# Mutations in an antibody Fv modelled against ribonuclease VapC

The target is ribonuclease VapC from Actinomycetales bacterium mxb001.

Target sequence: MIVPDVNLLLYAMNYDSDQHEAAWTWWESAQHGPERIGLAWSVITAYIRLTTSPVVMPRPLSVEQATADARSWTESPLTDMLVPGSEHLHVMERLLDEAGNGGELTSDAHLAALAMENAGTVFSTDHDFARFPSIRWVNPLDR

Starting Fv, numbered sequentially along each chain (H: marks heavy-chain residues and L: light-chain residues, while target residues have no prefix): VH: EVQLQESGPSLVKPSQTLSLTCSVTGDSSTNAKWNWIRKFPGNKLEYMGYIFKYDRTRYNPSLESRISITRDTSKNQYYLQLNSVTTEDTATYFCARLGGPLRIFYWGQGTTLTVSS VL: QAVVTQESALTTSPGETVTLTCRSSTGAVTTNNFANWVQEKPDHLFTGLIGGTSNRAPGVPARFSGSLIGDKAALTITGAQTEDEAIYFCALNLNKIYVFGGGTKLTVL

Structure prediction before any mutation:
């Protein structure tokens, strides 16, 4: 199961990014299978927030455009929407203990925990995921 | 299978605006990049630019002052405008789709446009 | 201005293996250049063969393969056929746009 972080989705849709071509190619390929996609609502929420922000985007999307992107992903037949299990906080605690820090790593630990609970691999350009040795993490753009 | 067909005038006078239409059948995905490419006499290809999702465009810097790519999704068409043409703009013009997991160009048939007085 | 360079012409025989190369003036070609190979046959018939360095288009014969060889992108035709006689263009994504090579005229005798 592919569990994408928001940074890959941002690069895929932001054609001004130096990483856009690689992220766009990777995301298009992921959406055609054969592996299933696990989407977190925290990733979808972050996508909508960041793409509609004039601080992040030179030309921000409207809410209508950003939610249309999100809908195309959440309604895909290859997509599973990931929800926390009963042990989610315990999994997060173990991941944060492995990293030896909280703070900014807390959102990464949440995504990592969702991936662990679903036997998934986190796909992200954020090297902070290397701080969780118990998870599978791939940067698809480092090839 | 996606099919692309170029249409427009075959002759344009210098200093005028070149306007071409690409009609698309079999795929209307806004997640693809919809390109214009031209082939000069002497067999040189030049990439001109594309239109992407939400009408985002990127142009070859050599053309940026003169080029405009637009689309009408209700008609499943996208368009090329090139301003202030000269005889050096004489070429065969192609529309092409770039997208999907394979990053393959799917080419139109091409339309030859001559710039002369 | 980035320049993409290809052999101007190559000659092969039916059943032989031939390799076409594609070089960038800006440096070594990598997978981040998304090398694309296009076949032109008479009357401006353009067909995409390879995208993203090595991904074969649907319906393209398996004898066509794309790769990186040293600092170049490469198109290899394993067991060339007379119908493979064509002009082959490569395109590299350089500086967020594609740049085409000059094309290689492949003759199959």
């Amino acid at each position: 199961m592919i569990v994408p972080d928001v940074n890959l989705l941002l690069y895929a849709m932001n054609y001004d990014s130096d990483q856009h071509e690689a992220a766009w190619t990777w995301w298009e390929s992921a959406q055609h299978g054969p592996e299933r996609i696990g989407l977190a609502w925290s990733v979808i929420t972050a996508y909508i927030r960041l793409t509609t922000s004039p601080v992040v985007m030179p030309r921000p999307l409207s809410v209508e455009q950003a939610t249309a992107d999100a809908r195309s992903w959440t309604e895909s037949p290859l997509t599973d929407m990931l929800v926390p299990g009963s042990e989610h906080l315990h999994v997060m605690e173990r991941l944060l203990d492995e990293a030896g820090n909280g703070g900014e790593l807390t959102s990464d630990a949440h995504l990592a925990a969702l991936a662990m609970e679903n036997a998934g691999t986190v796909f992200s350009t954020d090297h902070d995921f290397a701080r969780f040795p118990s998870i599978r993490w791939v940067n698809p753009l480092d090839r | 299978e996606v099919q692309l067909q170029e249409s427009g005038p075959s002759l344009v006078k210098p200093s005028q605006t070149l306007s071409l239409t690409c009609s698309v059948t079999g795929d209307s995905s806004t997640n693809a990049k919809w390109n214009w490419i031209r082939k000069f006499p002497g067999n040189k290809l030049e990439y001109m630019g594309y239109i992407f999702k939400y009408d985002r465009t990127r142009y070859n810097p050599s053309l940026e002052s003169r080029i405009s790519i637009t689309r009408d999704t209700s008609k499943n068409q996208y368009y090329l405008q090139l301003n202030s043409v000269t005889t050096e703009d004489t070429a065969t013009y192609f529309c092409a789709r770039l997208g999907g997991p394979l990053r393959i160009f799917y080419w139109g048939q091409g339309t030859t446009l001559t710039v002369s007085s | 201005q980035a320049v993409v360079t290809q052999e101007s012409a190559l000659t092969t025989s039916p059943g032989e293996t031939v390799t076409l190369t594609c070089r960038s003036s800006t440096g070594a070609v990598t997978t981040n250049n998304f090398a694309n190979w296009v076949q032109e046959k008479p009357d401006h018939l353009f067909t995409g063969l390879i995208g993203g360095t090595s991904n074969r288009a649907p319906g393209v014969p398996a004898r066509f393969s794309g790769s990186l060889i040293g600092d170049k992108a490469a198109l290899t035709i394993t067991g060339a056929q007379t119908e493979d006689e064509a002009i082959y263009f490569c395109a590299l994504n350089l500086n967020k746009i594609y740049v085409f090579g000059g094309g290689t005229k492949l003759t199959v005798l």

All structures and outcomes here are computed predictions, not measurements, and real binding may differ.

## Aspartate in place of H:Tyr54

This CDR-H2 mutant ranks worse than the starting design, the first incumbent. The tyrosine lies against Leu61, Gln65 and Asp69, and hydrogen-bonds to Asp69 and the Gln65 backbone. Aspartate keeps only a contact with Gln65, and its negative charge probably sits poorly near Asp69.

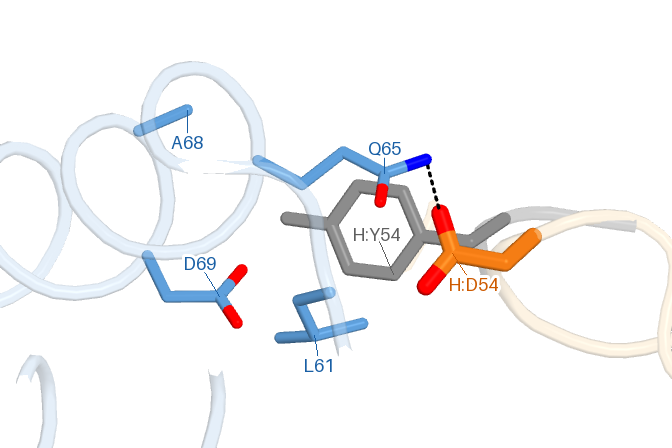
Aspartate in place of H:Tyr54 near Leu61, Gln65 and Asp69, with the old side chain gray, the new one orange and target residues blue. In every panel, a dashed line is a polar contact in that particular model; the text counts only contacts that most of the models share.

## Threonine in place of H:Tyr54

Threonine also ranks worse. It touches Gln65 and bonds to it through its own backbone, but reaches neither Leu61 nor Asp69. Since a neutral residue also falls short, the loss of tyrosine's long ring and distal hydroxyl is the likely common cause.

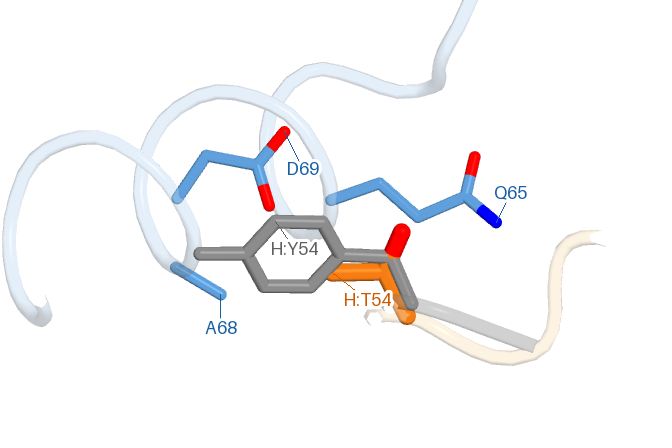
Threonine in place of H:Tyr54 near Gln65 and Asp69, with the old binder superposed on the new pose.

## Histidine in place of H:Asn31

The ranking is essentially unchanged by this CDR-H1 mutation, so the incumbent stays. Asparagine makes a backbone hydrogen bond to Trp24, whereas histidine only grazes Trp24 and Glu28. That bond appears to matter little on its own.

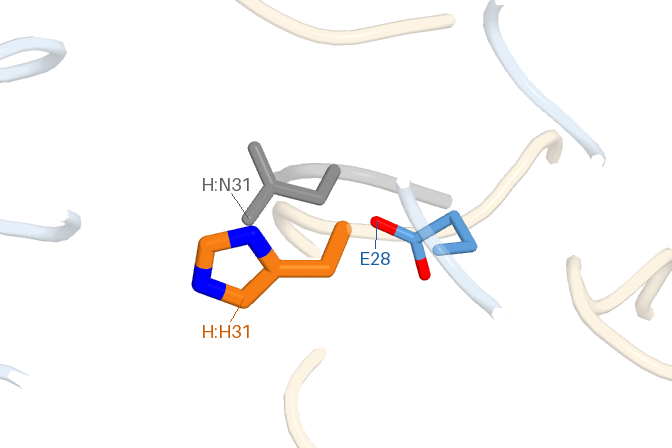
Histidine in place of H:Asn31, beside Glu28.

## Leucine in place of H:Arg56

Leucine at this CDR-H2 position ranks level with the incumbent and is not kept. Both side chains rest against Tyr15 and Arg59. The mutation removes a hydrogen bond to the Arg59 backbone but also separates the binder from a like charge, and these effects may cancel.

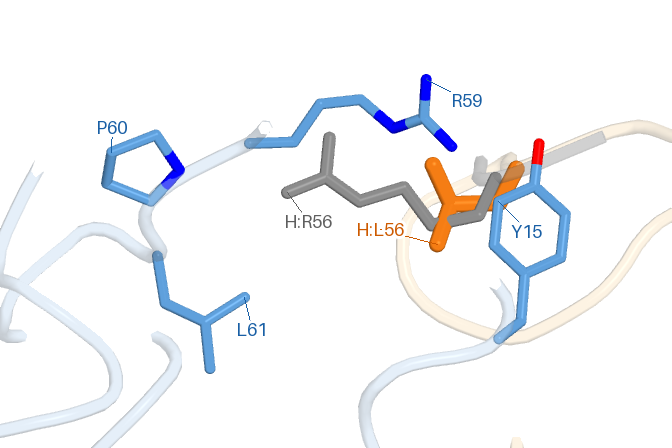
Leucine in place of H:Arg56, with Tyr15, Arg59, Pro60 and Leu61.

## Alanine in place of H:Arg103

This CDR-H3 mutant ranks better and becomes the incumbent. Arginine forms a salt bridge with Glu21, lies along Trp24 and Thr25, and hydrogen-bonds to Thr25; alanine makes no lasting contact. The contacts do not explain the gain, although fitting a long, charged side chain against this helix may cost more than it returns.

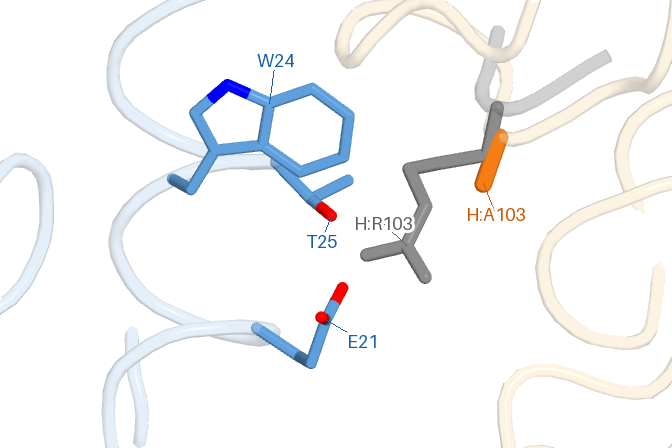
Alanine in place of H:Arg103, facing Glu21, Trp24 and Thr25.

## Leucine in place of L:Phe34

Leucine in CDR-L1 makes no clear difference to the ranking and is set aside. It retains phenylalanine's contacts with Glu21 and Thr25, while L:Asn32 takes over the contact with Ala22. An aromatic ring seems unnecessary here.

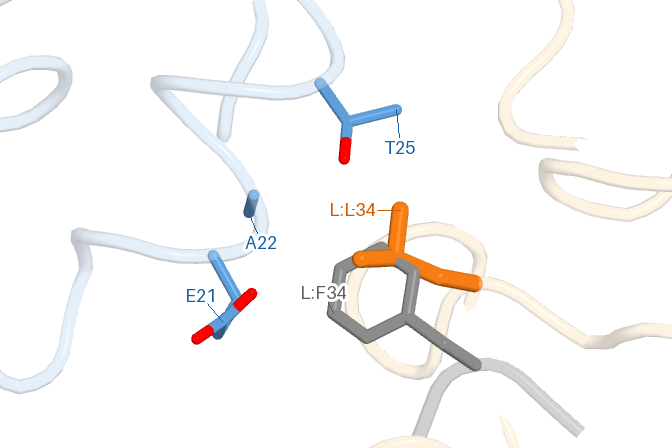
Leucine in place of L:Phe34, with Glu21, Ala22 and Thr25.

## Threonine in place of H:Gly100

With threonine at this CDR-H3 position, the design ranks worse. Glycine brushes Trp24, Thr25 and Glu28, whereas threonine meets His32 instead. A branched side chain may stop the loop from settling as it does with glycine.

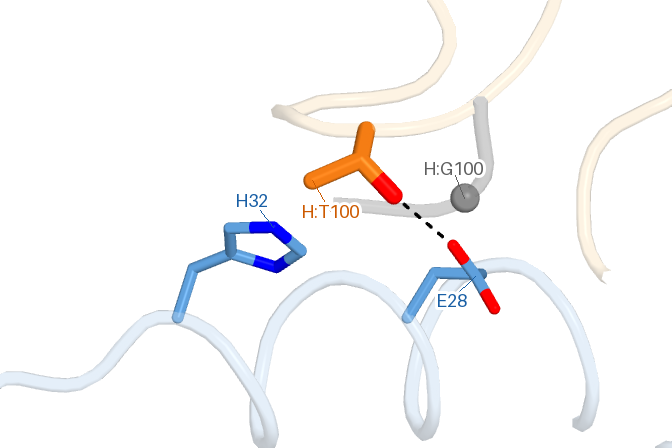
Threonine in place of H:Gly100 near Glu28 and His32, with the old binder superposed on the new pose.

## Aspartate in place of L:Thr31

This CDR-L1 mutant ranks about the same, leaving the incumbent in place. Threonine only skims the target's terminal Arg143, and aspartate makes fuller contact. The charges are complementary, but no salt bridge appears, and an exposed chain end probably offers little anchorage.

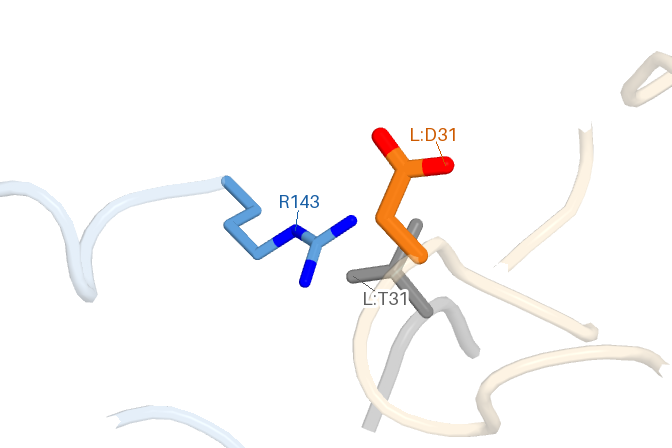
Aspartate in place of L:Thr31, next to Arg143.

## Leucine in place of H:Gly100

Leucine, like threonine, ranks worse than glycine. It turns faint contacts with Trp24, Thr25 and Glu28 into firm ones, while H:Asn31 trades its backbone bond to Trp24 for a bond to Glu28. The added contact does not pay, which suggests that the loop needs glycine's small size or flexibility.

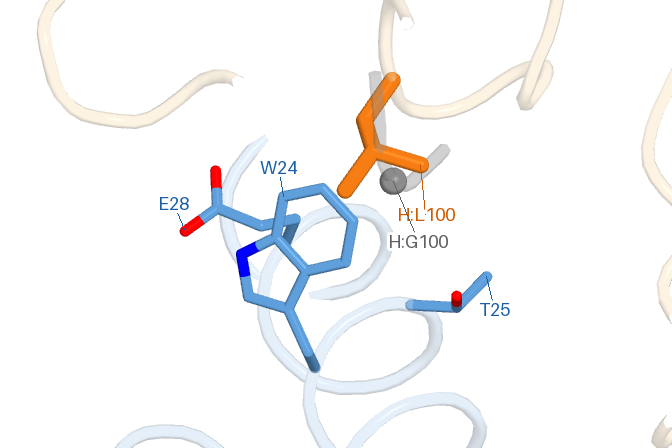
Leucine in place of H:Gly100, against Trp24, Thr25 and Glu28.

## Glutamine in place of L:Lys96

The design ranks worse with glutamine in CDR-L3. Lysine hydrogen-bonds to the Asp16 backbone; glutamine bonds to the backbones of Ser17 and Asp18 and touches Glu21. The salt bridge from H:Arg58 to Asp16 also disappears. Neutral hydrogen bonds probably cannot replace a positive charge beside this acidic stretch.

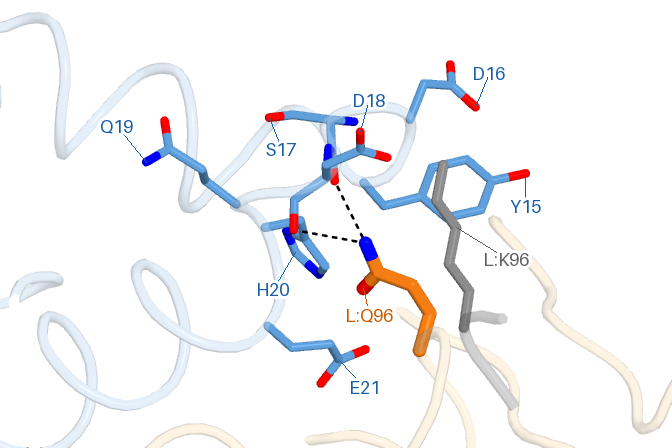
Glutamine in place of L:Lys96, beside the target segment from Tyr15 to Glu21.

## Tryptophan in place of H:Asn31

Tryptophan ranks better and is carried forward alongside H:Ala103. The backbone bond to Trp24 survives, and the indole nestles against Ala12, Met13, Trp24 and Trp73. Elsewhere, H:Tyr54 reaches Met13, and the backbones of H:Gly100 and H:Pro101 bond to Glu28 and Ser29, respectively. The large ring plausibly fills a hydrophobic patch that asparagine and histidine leave mostly uncovered.

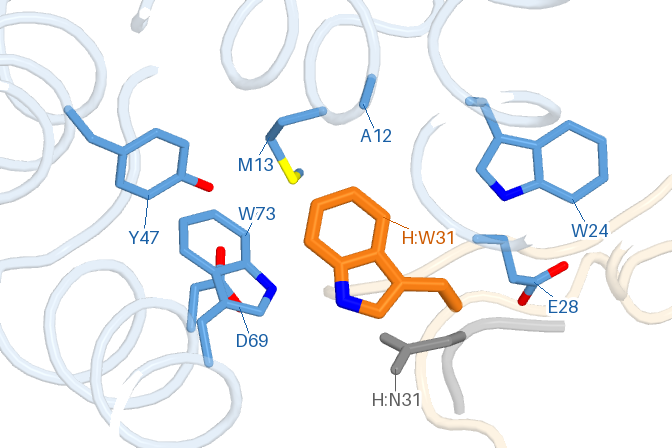
Tryptophan in place of H:Asn31, among Ala12, Met13, Trp24 and Trp73.

## Leucine in place of H:Ser29

This CDR-H1 mutant ranks far worse. In the incumbent, serine hydrogen-bonds to Glu28, but leucine has no polar group and holds no target contact. H:Trp31 also loses Trp73, and H:Tyr50 and H:Thr57 lose Tyr15, suggesting that the disturbance spreads beyond the missing bond.

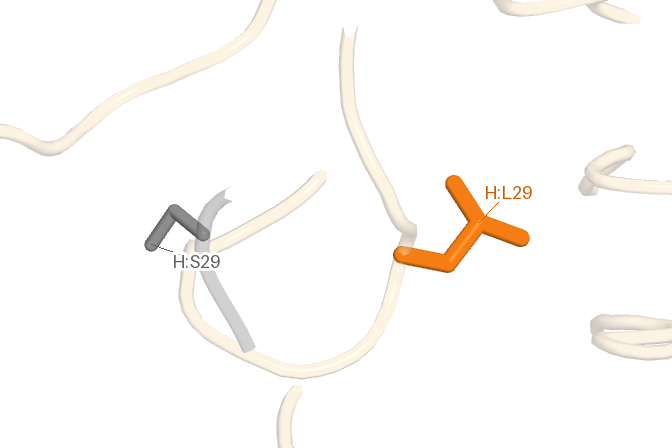
Leucine in place of H:Ser29, with the old binder superposed on the new pose and no target residue near enough to draw.

## Histidine in place of H:Ser29

Histidine ranks on a par with serine and is not adopted. It preserves the hydrogen bond to Glu28, although H:Trp31 loses its side-chain contact with Trp24. Set beside leucine, this implies that hydrogen bonding matters more here than size.

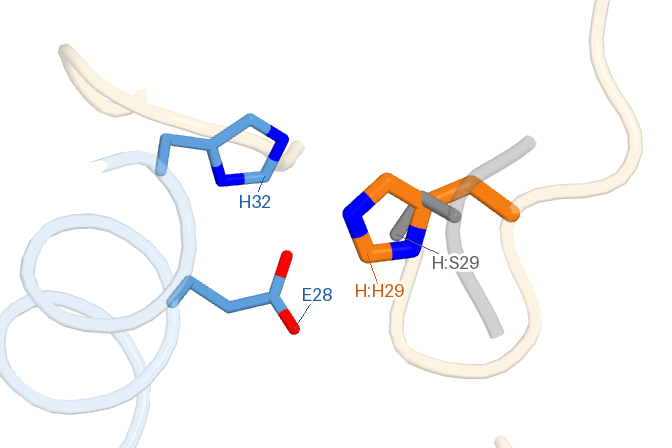
Histidine in place of H:Ser29, with Glu28 and His32.

## Glycine in place of H:Tyr50

Removing this CDR-H2 side chain leaves the ranking much as it was, and tyrosine is retained. Its contact with Tyr15 all but vanishes, and H:Thr57 loses its backbone bond to that residue. However, H:Lys33 now meets Tyr15, and H:Arg58 switches its salt bridge from Asp16 to Glu21, so neighbours may compensate.

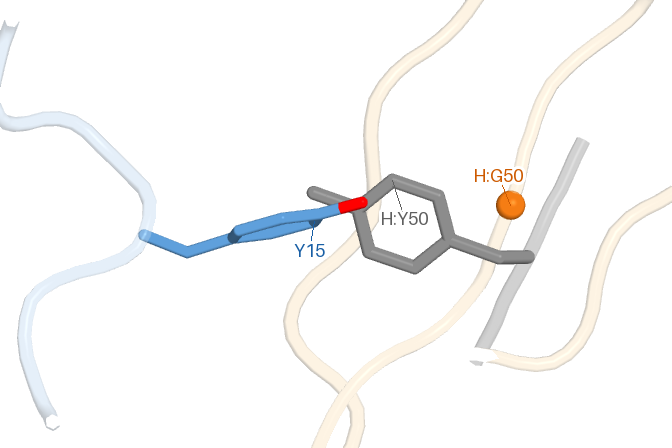
Glycine in place of H:Tyr50, near Tyr15.

## Isoleucine in place of H:Ala103

A new incumbent emerges, as isoleucine ranks better. Alanine scarcely reaches Thr25, whereas isoleucine lies across Trp24, Thr25, Glu28 and Ser29. Meanwhile, H:Trp31 exchanges its side-chain contact with Trp24 for Trp27 and Gln31. Given the earlier gain from removing arginine, this helical face appears to prefer a compact nonpolar partner large enough to cover it.

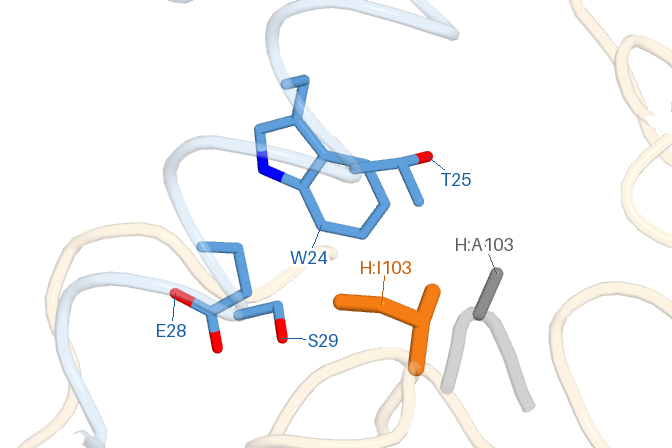
Isoleucine in place of H:Ala103, against Trp24, Thr25, Glu28 and Ser29.

## Serine in place of H:Trp31

Serine ranks far worse than the incumbent. It keeps the backbone bond to Trp24 and adds a hydrogen bond to Glu28, but gives up Ala12, Met13, Trp27, Gln31 and Trp73. H:Tyr54 also loses Met13. The drop supports burial of the indole as the main contribution at this position.

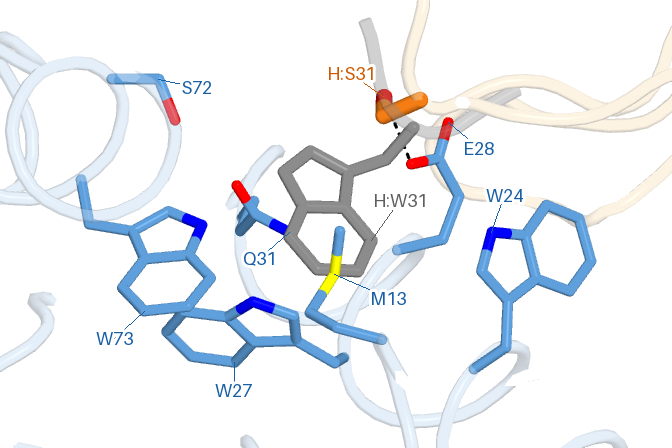
Serine in place of H:Trp31, with Met13, Trp24, Trp27, Glu28, Gln31 and Trp73.

## Alanine in place of H:Arg58

This CDR-H2 mutant ranks worse, and arginine stays. Arginine lies against Tyr15, hydrogen-bonds to its backbone and forms a salt bridge with Asp16; alanine does none of this. Because the Asp16 bridge also lapses in some mutants whose ranking holds, the Tyr15 contacts probably share in the effect.

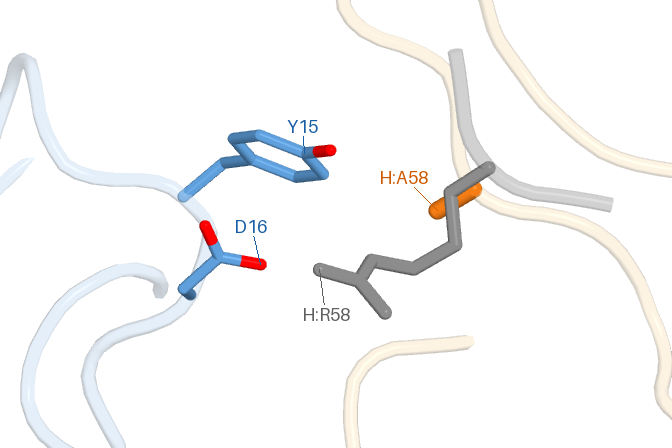
Alanine in place of H:Arg58, near Tyr15 and Asp16.

## The final design

The best design overall carries tryptophan in place of H:Asn31 and isoleucine in place of H:Arg103, the latter reached through alanine. It ranks far better than the start, and its interface is predicted with confidence.

Final sequences: VH: EVQLQESGPSLVKPSQTLSLTCSVTGDSSTWAKWNWIRKFPGNKLEYMGYIFKYDRTRYNPSLESRISITRDTSKNQYYLQLNSVTTEDTATYFCARLGGPLIIFYWGQGTTLTVSS VL: QAVVTQESALTTSPGETVTLTCRSSTGAVTTNNFANWVQEKPDHLFTGLIGGTSNRAPGVPARFSGSLIGDKAALTITGAQTEDEAIYFCALNLNKIYVFGGGTKLTVL

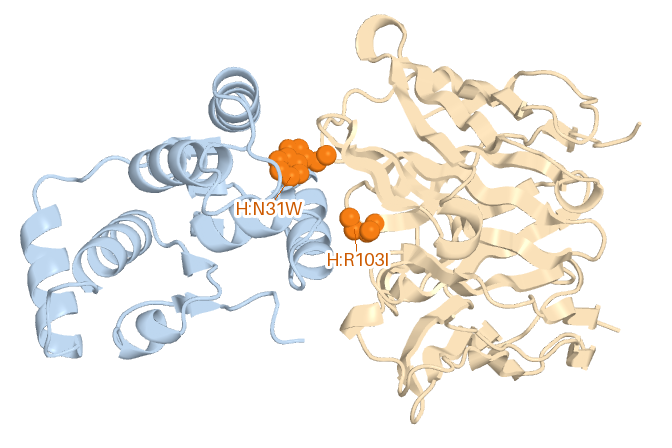
The final complex, with the target pale blue, the binder pale orange and side chains that differ from the start shown as orange spheres.

## What the predictions favor against VapC

The predictions favor nonpolar coverage on and around the Trp24 helix: a large aromatic at H:31 reaching Ala12, Met13, Trp27 and Trp73, and a compact aliphatic at H:103. They also favor tyrosine at H:54 spanning Leu61 to Asp69, glycine at H:100, and a hydrogen-bonding partner for Glu28 at H:29. Positive side chains at H:58 and L:96 suit the acidic loop around Asp16. H:Lys33, H:Phe52 and H:Lys53 contact Glu21, Trp24 and Asp69, respectively, but their importance is untested.

H:50, H:56, L:31 and L:34 tolerate the mutations tried without benefiting. The predictions argue against small polar residues at H:31 or H:54, bulk at H:100, leucine at H:29, arginine at H:103, and neutralizing H:58 or L:96. Extra contacts alone do not guarantee a better ranking.